Nanobody mutations against FlgN from Marinospirillum

A glutamate on one helix of the FlgN protein from Marinospirillum is the hub of the starting interface, touched by all three CDR loops of a 120-residue nanobody. Every structure and outcome here is inferred from a computer model, and none is measured.

Target sequence: MSTNSTQAFKDLLLVAIGNLKKLLQVVEQEYQLLQTGASDAEELEALTEKKNQLLQQIEVDVDQRKEFLKTQDLNPDMDGLESFFASLPEANAAALRKGWNQLISLLEKIHQQNNINGRLINRALQHFDVLLNAMQETQGKVRVYHPSGGAGDLNIPRNLGKA

Starting nanobody: QVQLQESGGGLVQPGGSLRLSCAASGLTFNIGVMSWYRQAPGKERELVATTLLSDGSAQYADSVKGRFTISRDNAKNTVSLQMNSLKPEDTAVYYCNLINLESKKPPNYWGQGTQVTVSS

Structure prediction before any mutation:
């Protein structure tokens, strides 16, 4: 495996890591607003839009990683990624694995924080509904509450961990 | 199919200790977040402790810091919660939660819960 393919994958990792770091910052900012009683709905809406834009970019990052594996005649999944690392000189594989592990840790932190934020948002929505007694006028407004939080209201892609 | 099974709950006196365990079947621990939540009667379910499967780093609710420790056993696909210096306010049903970040599996799993009762 040439140094060109190592550098190409490294460049993809660096872009993806950068986008995940930005998304983590947004989710952490969202947490801070929710912890203080989130009185500024405009600020929360701005964070939601920023989060959606980053999720779109992260989808592109995932697609680019899958396309890279295909150019190496590998399956576009975790087995293909492991085969790619195994095909490289030991030092190159170690460096790329370090970057990959950083990407995975960021993804885990984002999902953890988003789940926490989702539960806080569900609490706020419940209180808001009590205060707005006119909001119950149409059928089909019943929400299914999940103990895992209102992550369903915050469109986080479920396949971010895929190679 | 991923399933979570909690164990280790029971009745204990104040100041006592318990160790909860959560066994996952149907996956290997590679990528994800494992957490313990608890729900006391009449209260909302709250986060107690959480750990990242990739590196084992942990975070705790303020009410349990210094008393509870979350840990992972890679060989057994289990996550444990060591609970020391238990107080009556720790009485709750404790739930294991897994956010699975592996492909093609549902992203979020809950166990059935295990009762912890701290009573004199």
């Amino acid at each position: 495996m040439s140094t060109n393919s190592t550098q190409a994958f490294k460049d993809l990792l660096l872009v993806a890591i950068g986008n995940l770091k930005k998304l983590l910052q947004v989710v952490e900012q969202e947490y801070q607003l929710l912890q203080t009683g989130a009185s500024d709905a405009e600020e929360l809406e701005a964070l939601t839009e920023k989060k959606n834009q980053l999720l779109q970019q992260i989808e592109v990052d995932v697609d680019q990683r899958k396309e890279f594996l295909k150019t190496q005649d590998l399956n576009p999944d975790m087995d293909g990624l492991e085969s790619f690392f195994a095909s490289l000189p030991e030092a190159n594989a170690a460096a790329l694995r370090k970057g990959w592990n950083q990407l995975i840790s960021l993804l885990e932190k984002i999902h953890q924080q988003n789940n926490i934020n989702g539960r806080l948002i569900n609490r706020a929505l419940q209180h808001f509904d009590v205060l707005l007694n006119a909001m119950q006028e149409t059928q089909g407004k019943v929400r299914v509450y999940h103990p895992s939080g209102g992550a369903g209201d915050l469109n986080i892609p479920r396949n971010l961990g895929k190679a | 199919q991923v399933q979570l099974q909690e164990s280790g709950g029971g009745l204990v006196q104040p100041g006592g200790s318990l160790r909860l365990s959560c066994a996952a079947s149907g996956l290997t621990f590679n990528i994800g977040v494992m957490s313990w939540y608890r729900q006391a009667p009449g209260k909302e379910r709250e986060l107690v402790a959480t750990t990242l499967l990739s590196d084992g780093s942990a975070q705790y609710a303020d009410s349990v810091k210094g008393r509870f420790t979350i840990s992972r056993d890679n060989a057994k696909n289990t996550v444990s919660l060591q609970m020391n210096s238990l107080k009556p306010e720790d009485t709750a049903v404790y739930y294991c939660n897994l956010i699975n970040l592996e492909s093609k599996k549902p992203p979020n799993y809950w166990g059935q819960g295990t009762q912890v009762t701290v009573s004199s």

Numbering runs sequentially along each chain and follows no antibody scheme. The glutamate is target E108, and mutated positions always belong to the nanobody. Each mutant is built on the incumbent, the best design so far, and compared with it.

The first mutant is L to R at position 101, where the CDR3 leucine rests against target L107, E108 and H111. The predicted verdict is destabilizing for binding. The model cannot place this mutant reliably. Arginine might seem a partner for E108, but its long, charged side chain probably suits the partly nonpolar patch poorly.

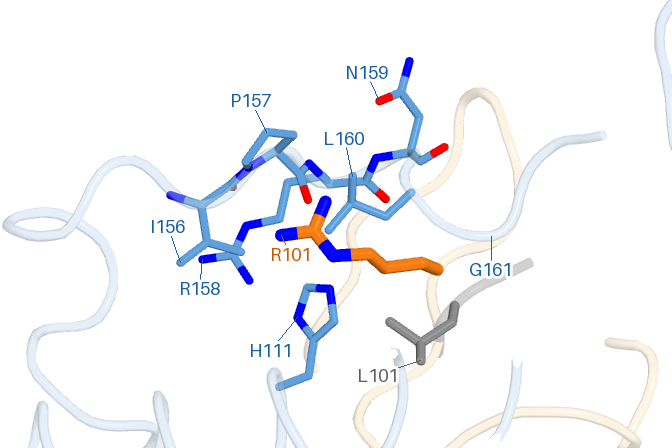
L to R at position 101, overlaid on the earlier pose near target H111 and I156 to G161, with the old side chain gray, the new one orange and target residues blue. Dashes in these pictures mark polar contacts in a single prediction; only those that persist from model to model count as bonds in the text.

Next is I to N at position 31 in CDR1, whose isoleucine contacts target I104 and E108. There is reason to expect weaker binding. No dependable pose emerges, plausibly because a polar amide cannot replace the hydrophobic contact with I104.

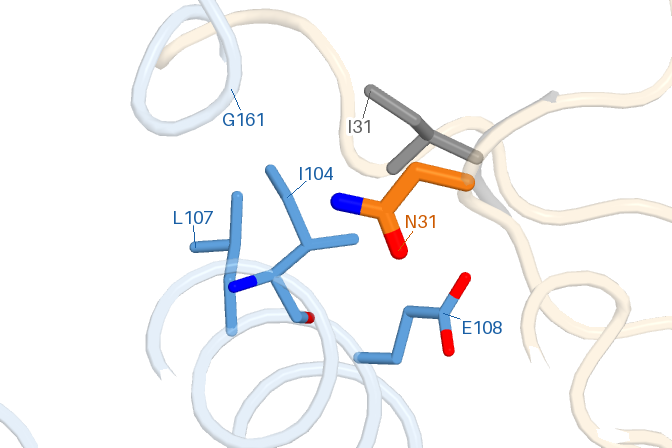
I to N at position 31, overlaid on the earlier pose beside target I104, L107 and E108.

One mutant pairs L to A at position 52 with S to N at position 103. The CDR2 leucine lies against target E108, K109 and Q112, while the CDR3 serine has no regular partner. The binding outlook is likely positive, and this becomes the incumbent. In a shifted pose, A52 touches only E108 and N103 remains free. Nanobody S57 gains hydrogen bonds to target Q112, and I31 loses its contact with E108. A smaller residue may let CDR2 settle closer, but neither mutation is tested alone.

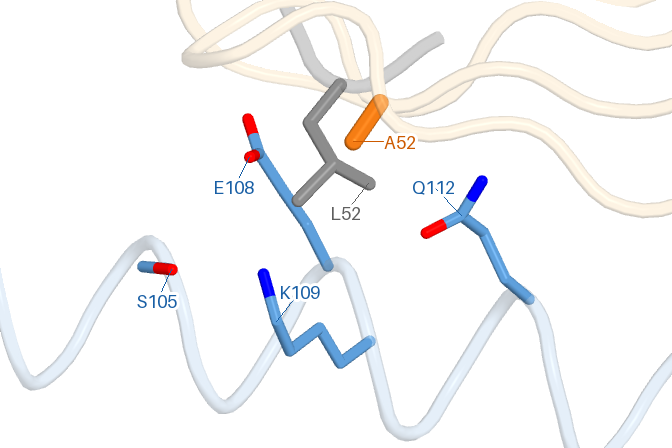
L to A at position 52, with target S105, E108, K109 and Q112.

S to Y at position 54 replaces a CDR2 serine that hydrogen-bonds to target E108 through both backbone and side chain. With tyrosine in place, the target is predicted to be engaged about as well as by the incumbent, which stays. The pose moves, the backbone bond survives, and the ring meets target N101 and I104, hydrogen-bonding to N101. These gains may offset the lost side-chain bond.

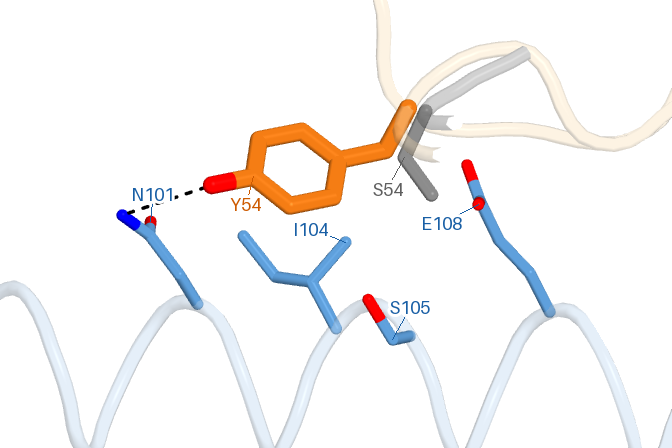
S to Y at position 54, with target N101, I104, S105 and E108.

N to D at position 108 alters a CDR3 residue with no lasting target contact. The predicted verdict is neutral, and the mutation is not kept. The pose shifts, but aspartate finds no partner either, which may be why the charge matters little.

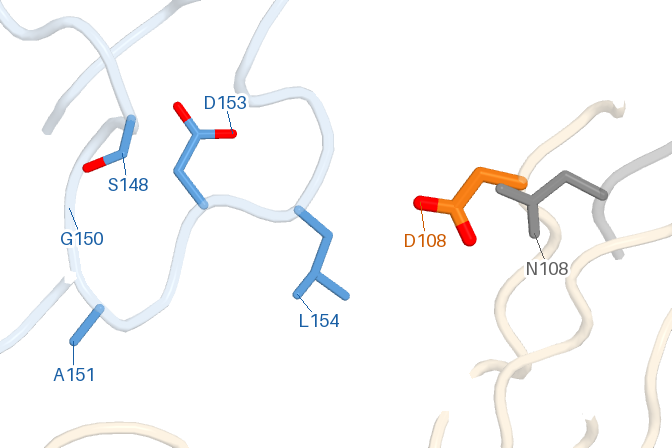
N to D at position 108, with target S148, G150, A151, D153 and L154.

G to S at position 32 comes together with N to M at position 108. The CDR1 glycine makes a backbone hydrogen bond to target E108, and the asparagine is unengaged. Binding is expected to be much weaker. The model finds no convincing complex. A side chain at 32 may crowd the backbone bond, though the methionine could also contribute.

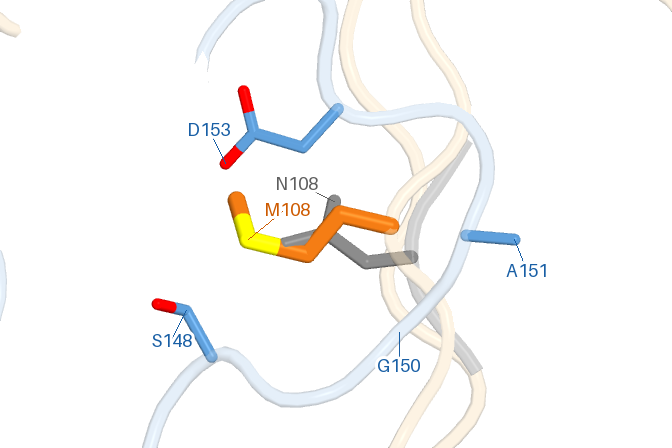
N to M at position 108, overlaid on the earlier pose near target S148, G150, A151 and D153.

Another mutant combines N to H at position 30 and G to H at position 32. The asparagine only grazes target E108, beside the glycine's backbone bond. The predicted outlook is strongly negative. The placement is again uncertain. Both mutants lacking G32 fare badly, which suggests little room there, but each carries a second mutation.

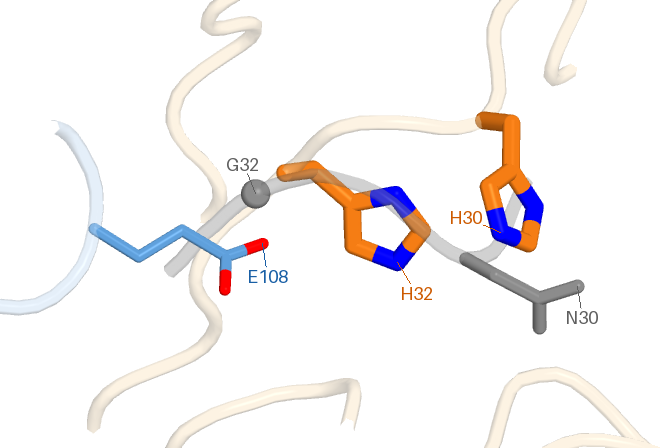
N to H at position 30 and G to H at position 32, overlaid on the earlier pose beside target E108.

T to I at position 50 changes a CDR2 threonine that sits against target Q112. With isoleucine, modelled engagement is far worse than the incumbent's. No trustworthy pose results. The larger side chain, lacking a hydroxyl, may fit badly against the polar glutamine.

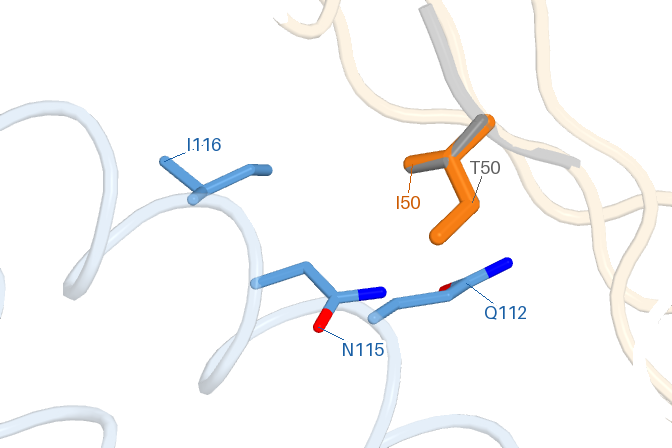
T to I at position 50, with target Q112, N115 and I116.

S to G at position 54 returns to the serine that is doubly hydrogen-bonded to target E108. The computed verdict is destabilizing. The pose shifts and only the backbone bond remains. Unlike tyrosine, glycine offers nothing in exchange for the serine hydroxyl, and it may also loosen the loop.

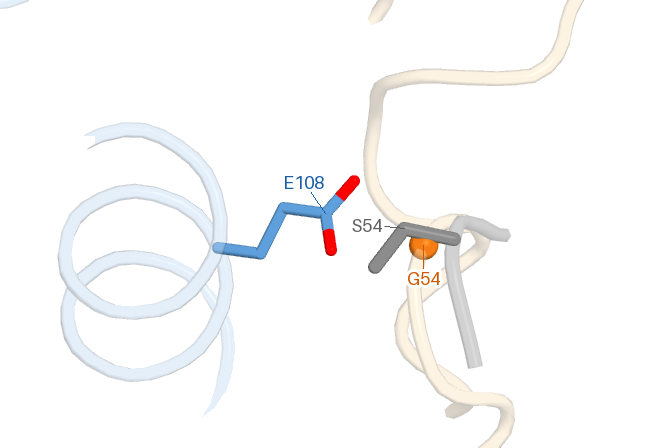
S to G at position 54 beside target E108, with the old binder overlaid on the new pose.

I to L at position 31 swaps the residue touching target I104 for its isomer. There is reason to expect weaker binding. Leucine still reaches I104 in an altered pose, so the contacts do not explain the loss. Taken with the asparagine result, it hints that shape matters as well as hydrophobicity.

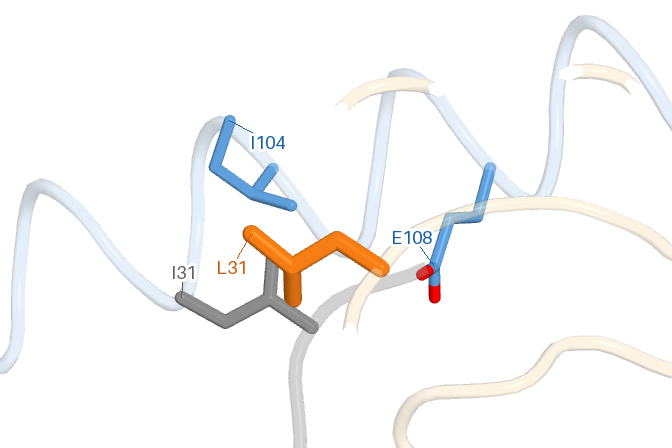
I to L at position 31, with target I104 and E108.

T to K at position 28 involves a CDR1 threonine with no consistent target contact. The binding outlook is likely positive, and the mutant takes over as incumbent. K28 forms a salt bridge with target D79, and the adjusted pose brings nanobody F29 against target M78 and E82. The charge pair probably anchors this edge of the interface.

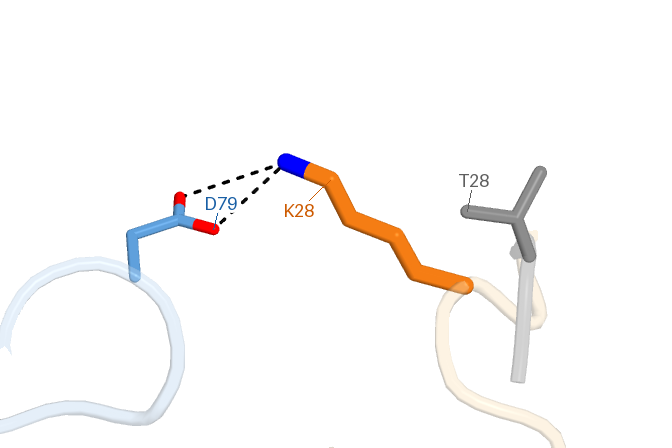
T to K at position 28 beside target D79, with the old binder overlaid on the new pose.

K to F at position 104 replaces a CDR3 lysine that has no stable partner. With phenylalanine, the target is predicted to be engaged better than by the incumbent, and the mutation is carried forward. The ring nestles among target K66, L69, P76, D77 and W100. As the pose shifts, nanobody S35 and Y37 hydrogen-bond to target N115, and nanobody K105 pairs with target D63, while L101 leaves target H111. Burying a ring in this partly hydrophobic pocket is the likely benefit.

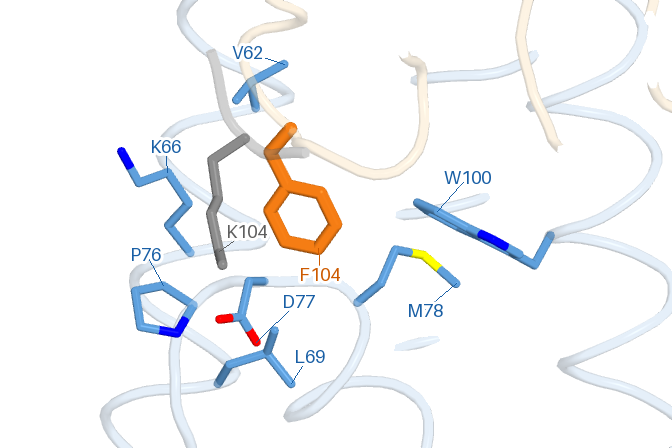
K to F at position 104 among target K66, L69, P76, D77 and W100, with the old binder overlaid on the new pose.

P to K at position 106 alters a CDR3 proline that just brushes target H111. The predicted verdict is destabilizing. The lysine finds no partner, and in the new pose neighbouring K105 loses its salt bridge to target D63. Proline's rigidity may be what holds the loop in position.

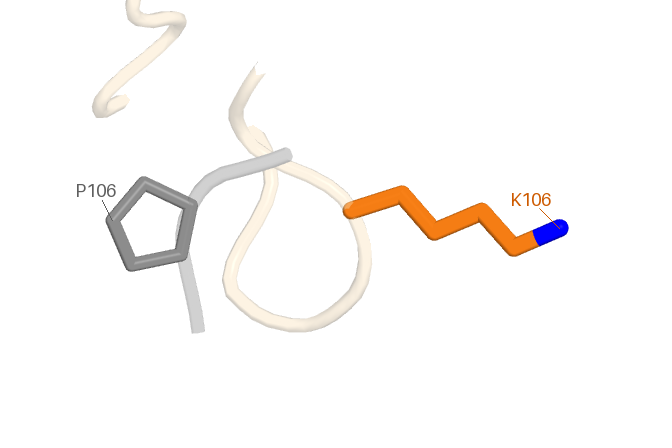
P to K at position 106, with the old binder overlaid on the new pose and no target residue close enough to draw.

L to H at position 53 changes a CDR2 leucine in marginal contact with target E108. Binding is expected to be much weaker. Histidine's contact is just as faint, but the pose moves, breaking the bonds from nanobody S35 to target N115 and from K105 to target D63. The local contacts do not explain so large an effect.

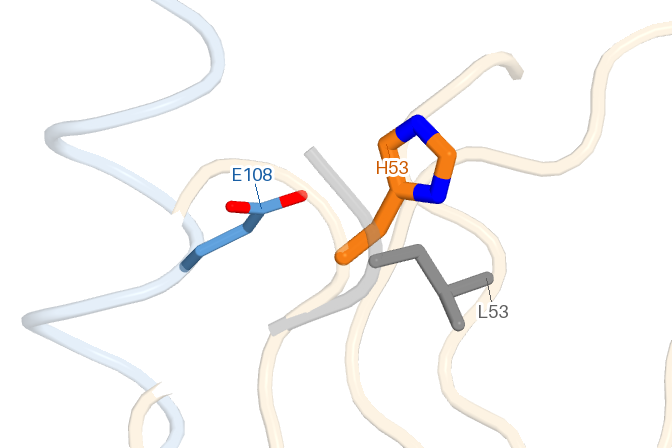
L to H at position 53, with target E108.

A to D at position 52 replaces the alanine lying against target E108. The predicted outlook is strongly negative. The model settles on no reliable arrangement. Uncharged leucine and alanine are both accommodated here, so repulsion between the two carboxylates is a likely cause.

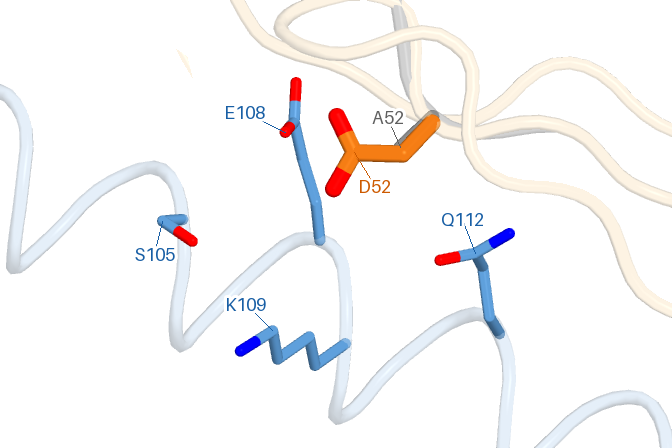
A to D at position 52, overlaid on the earlier pose near target S105, E108, K109 and Q112.

K to S at position 105 removes a CDR3 lysine that forms salt bridges with target E59 and D63, touches V62 and lies near the like-charged K66. With serine, modelled engagement is far worse than the incumbent's. S105 hydrogen-bonds to K66, and the pose shifts so that nanobody F104 gains target M78. Nanobody F29 and I31 both lose M78, and F29 also loses target E82. One hydrogen bond apparently cannot replace two charge pairs.

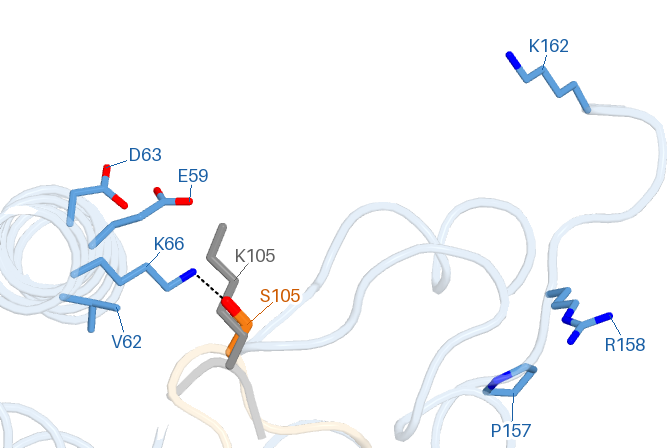
K to S at position 105, with target E59, V62, D63 and K66.

F to H at position 104 exchanges the ring seated among target K66, L69, P76, D77 and W100. The computed verdict is destabilizing. In a changed pose, histidine touches only target V62. Nanobody L101 regains target H111, but Y37 loses its bond to target N115 and K105 its bridge to target D63. Like the original lysine, histidine is probably too polar for the pocket.

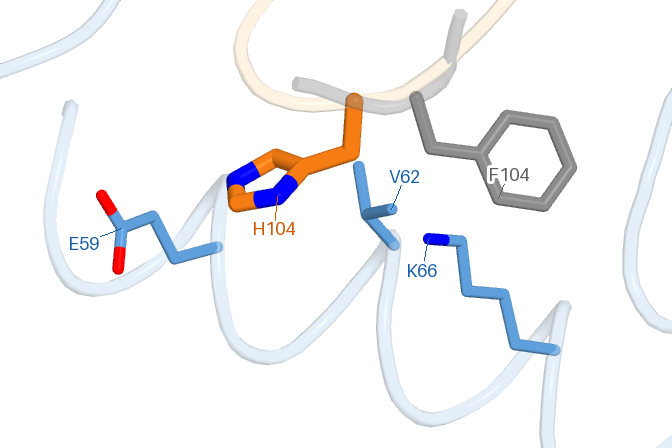
F to H at position 104 near target E59, V62 and K66, with the old binder overlaid on the new pose.

The best design overall carries T to K at position 28, L to A at position 52, S to N at position 103 and K to F at position 104. It is predicted to bind far better than the start, and its interface is modelled with confidence.

Final nanobody: QVQLQESGGGLVQPGGSLRLSCAASGLKFNIGVMSWYRQAPGKERELVATTALSDGSAQYADSVKGRFTISRDNAKNTVSLQMNSLKPEDTAVYYCNLINLENFKPPNYWGQGTQVTVSS

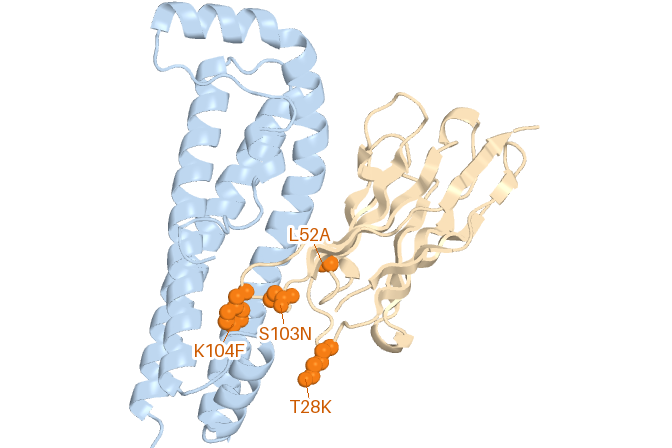
The final complex, with the target pale blue, the binder pale orange and the side chains that differ from the start as orange spheres.

Around target E108, the predictions favor small nanobody residues: glycine at 32, alanine at 52 and serine at 54, where tyrosine does about as well. They favor I31 against target I104, L101 against target L107, and T50 with S57 at target Q112. Farther out, they reward a hydrophobic ring at 104 for the pocket by target L69 and W100, and lysines at 28 and 105 facing target D79 and the E59 and D63 pair. Nanobody L53 and P106 are worth keeping despite their light contacts. The changes to avoid are an acid at 52, polar or charged replacements at 31, 101 and 104, isoleucine at 50, loss of the charge at 105, and probably any side chain at 32.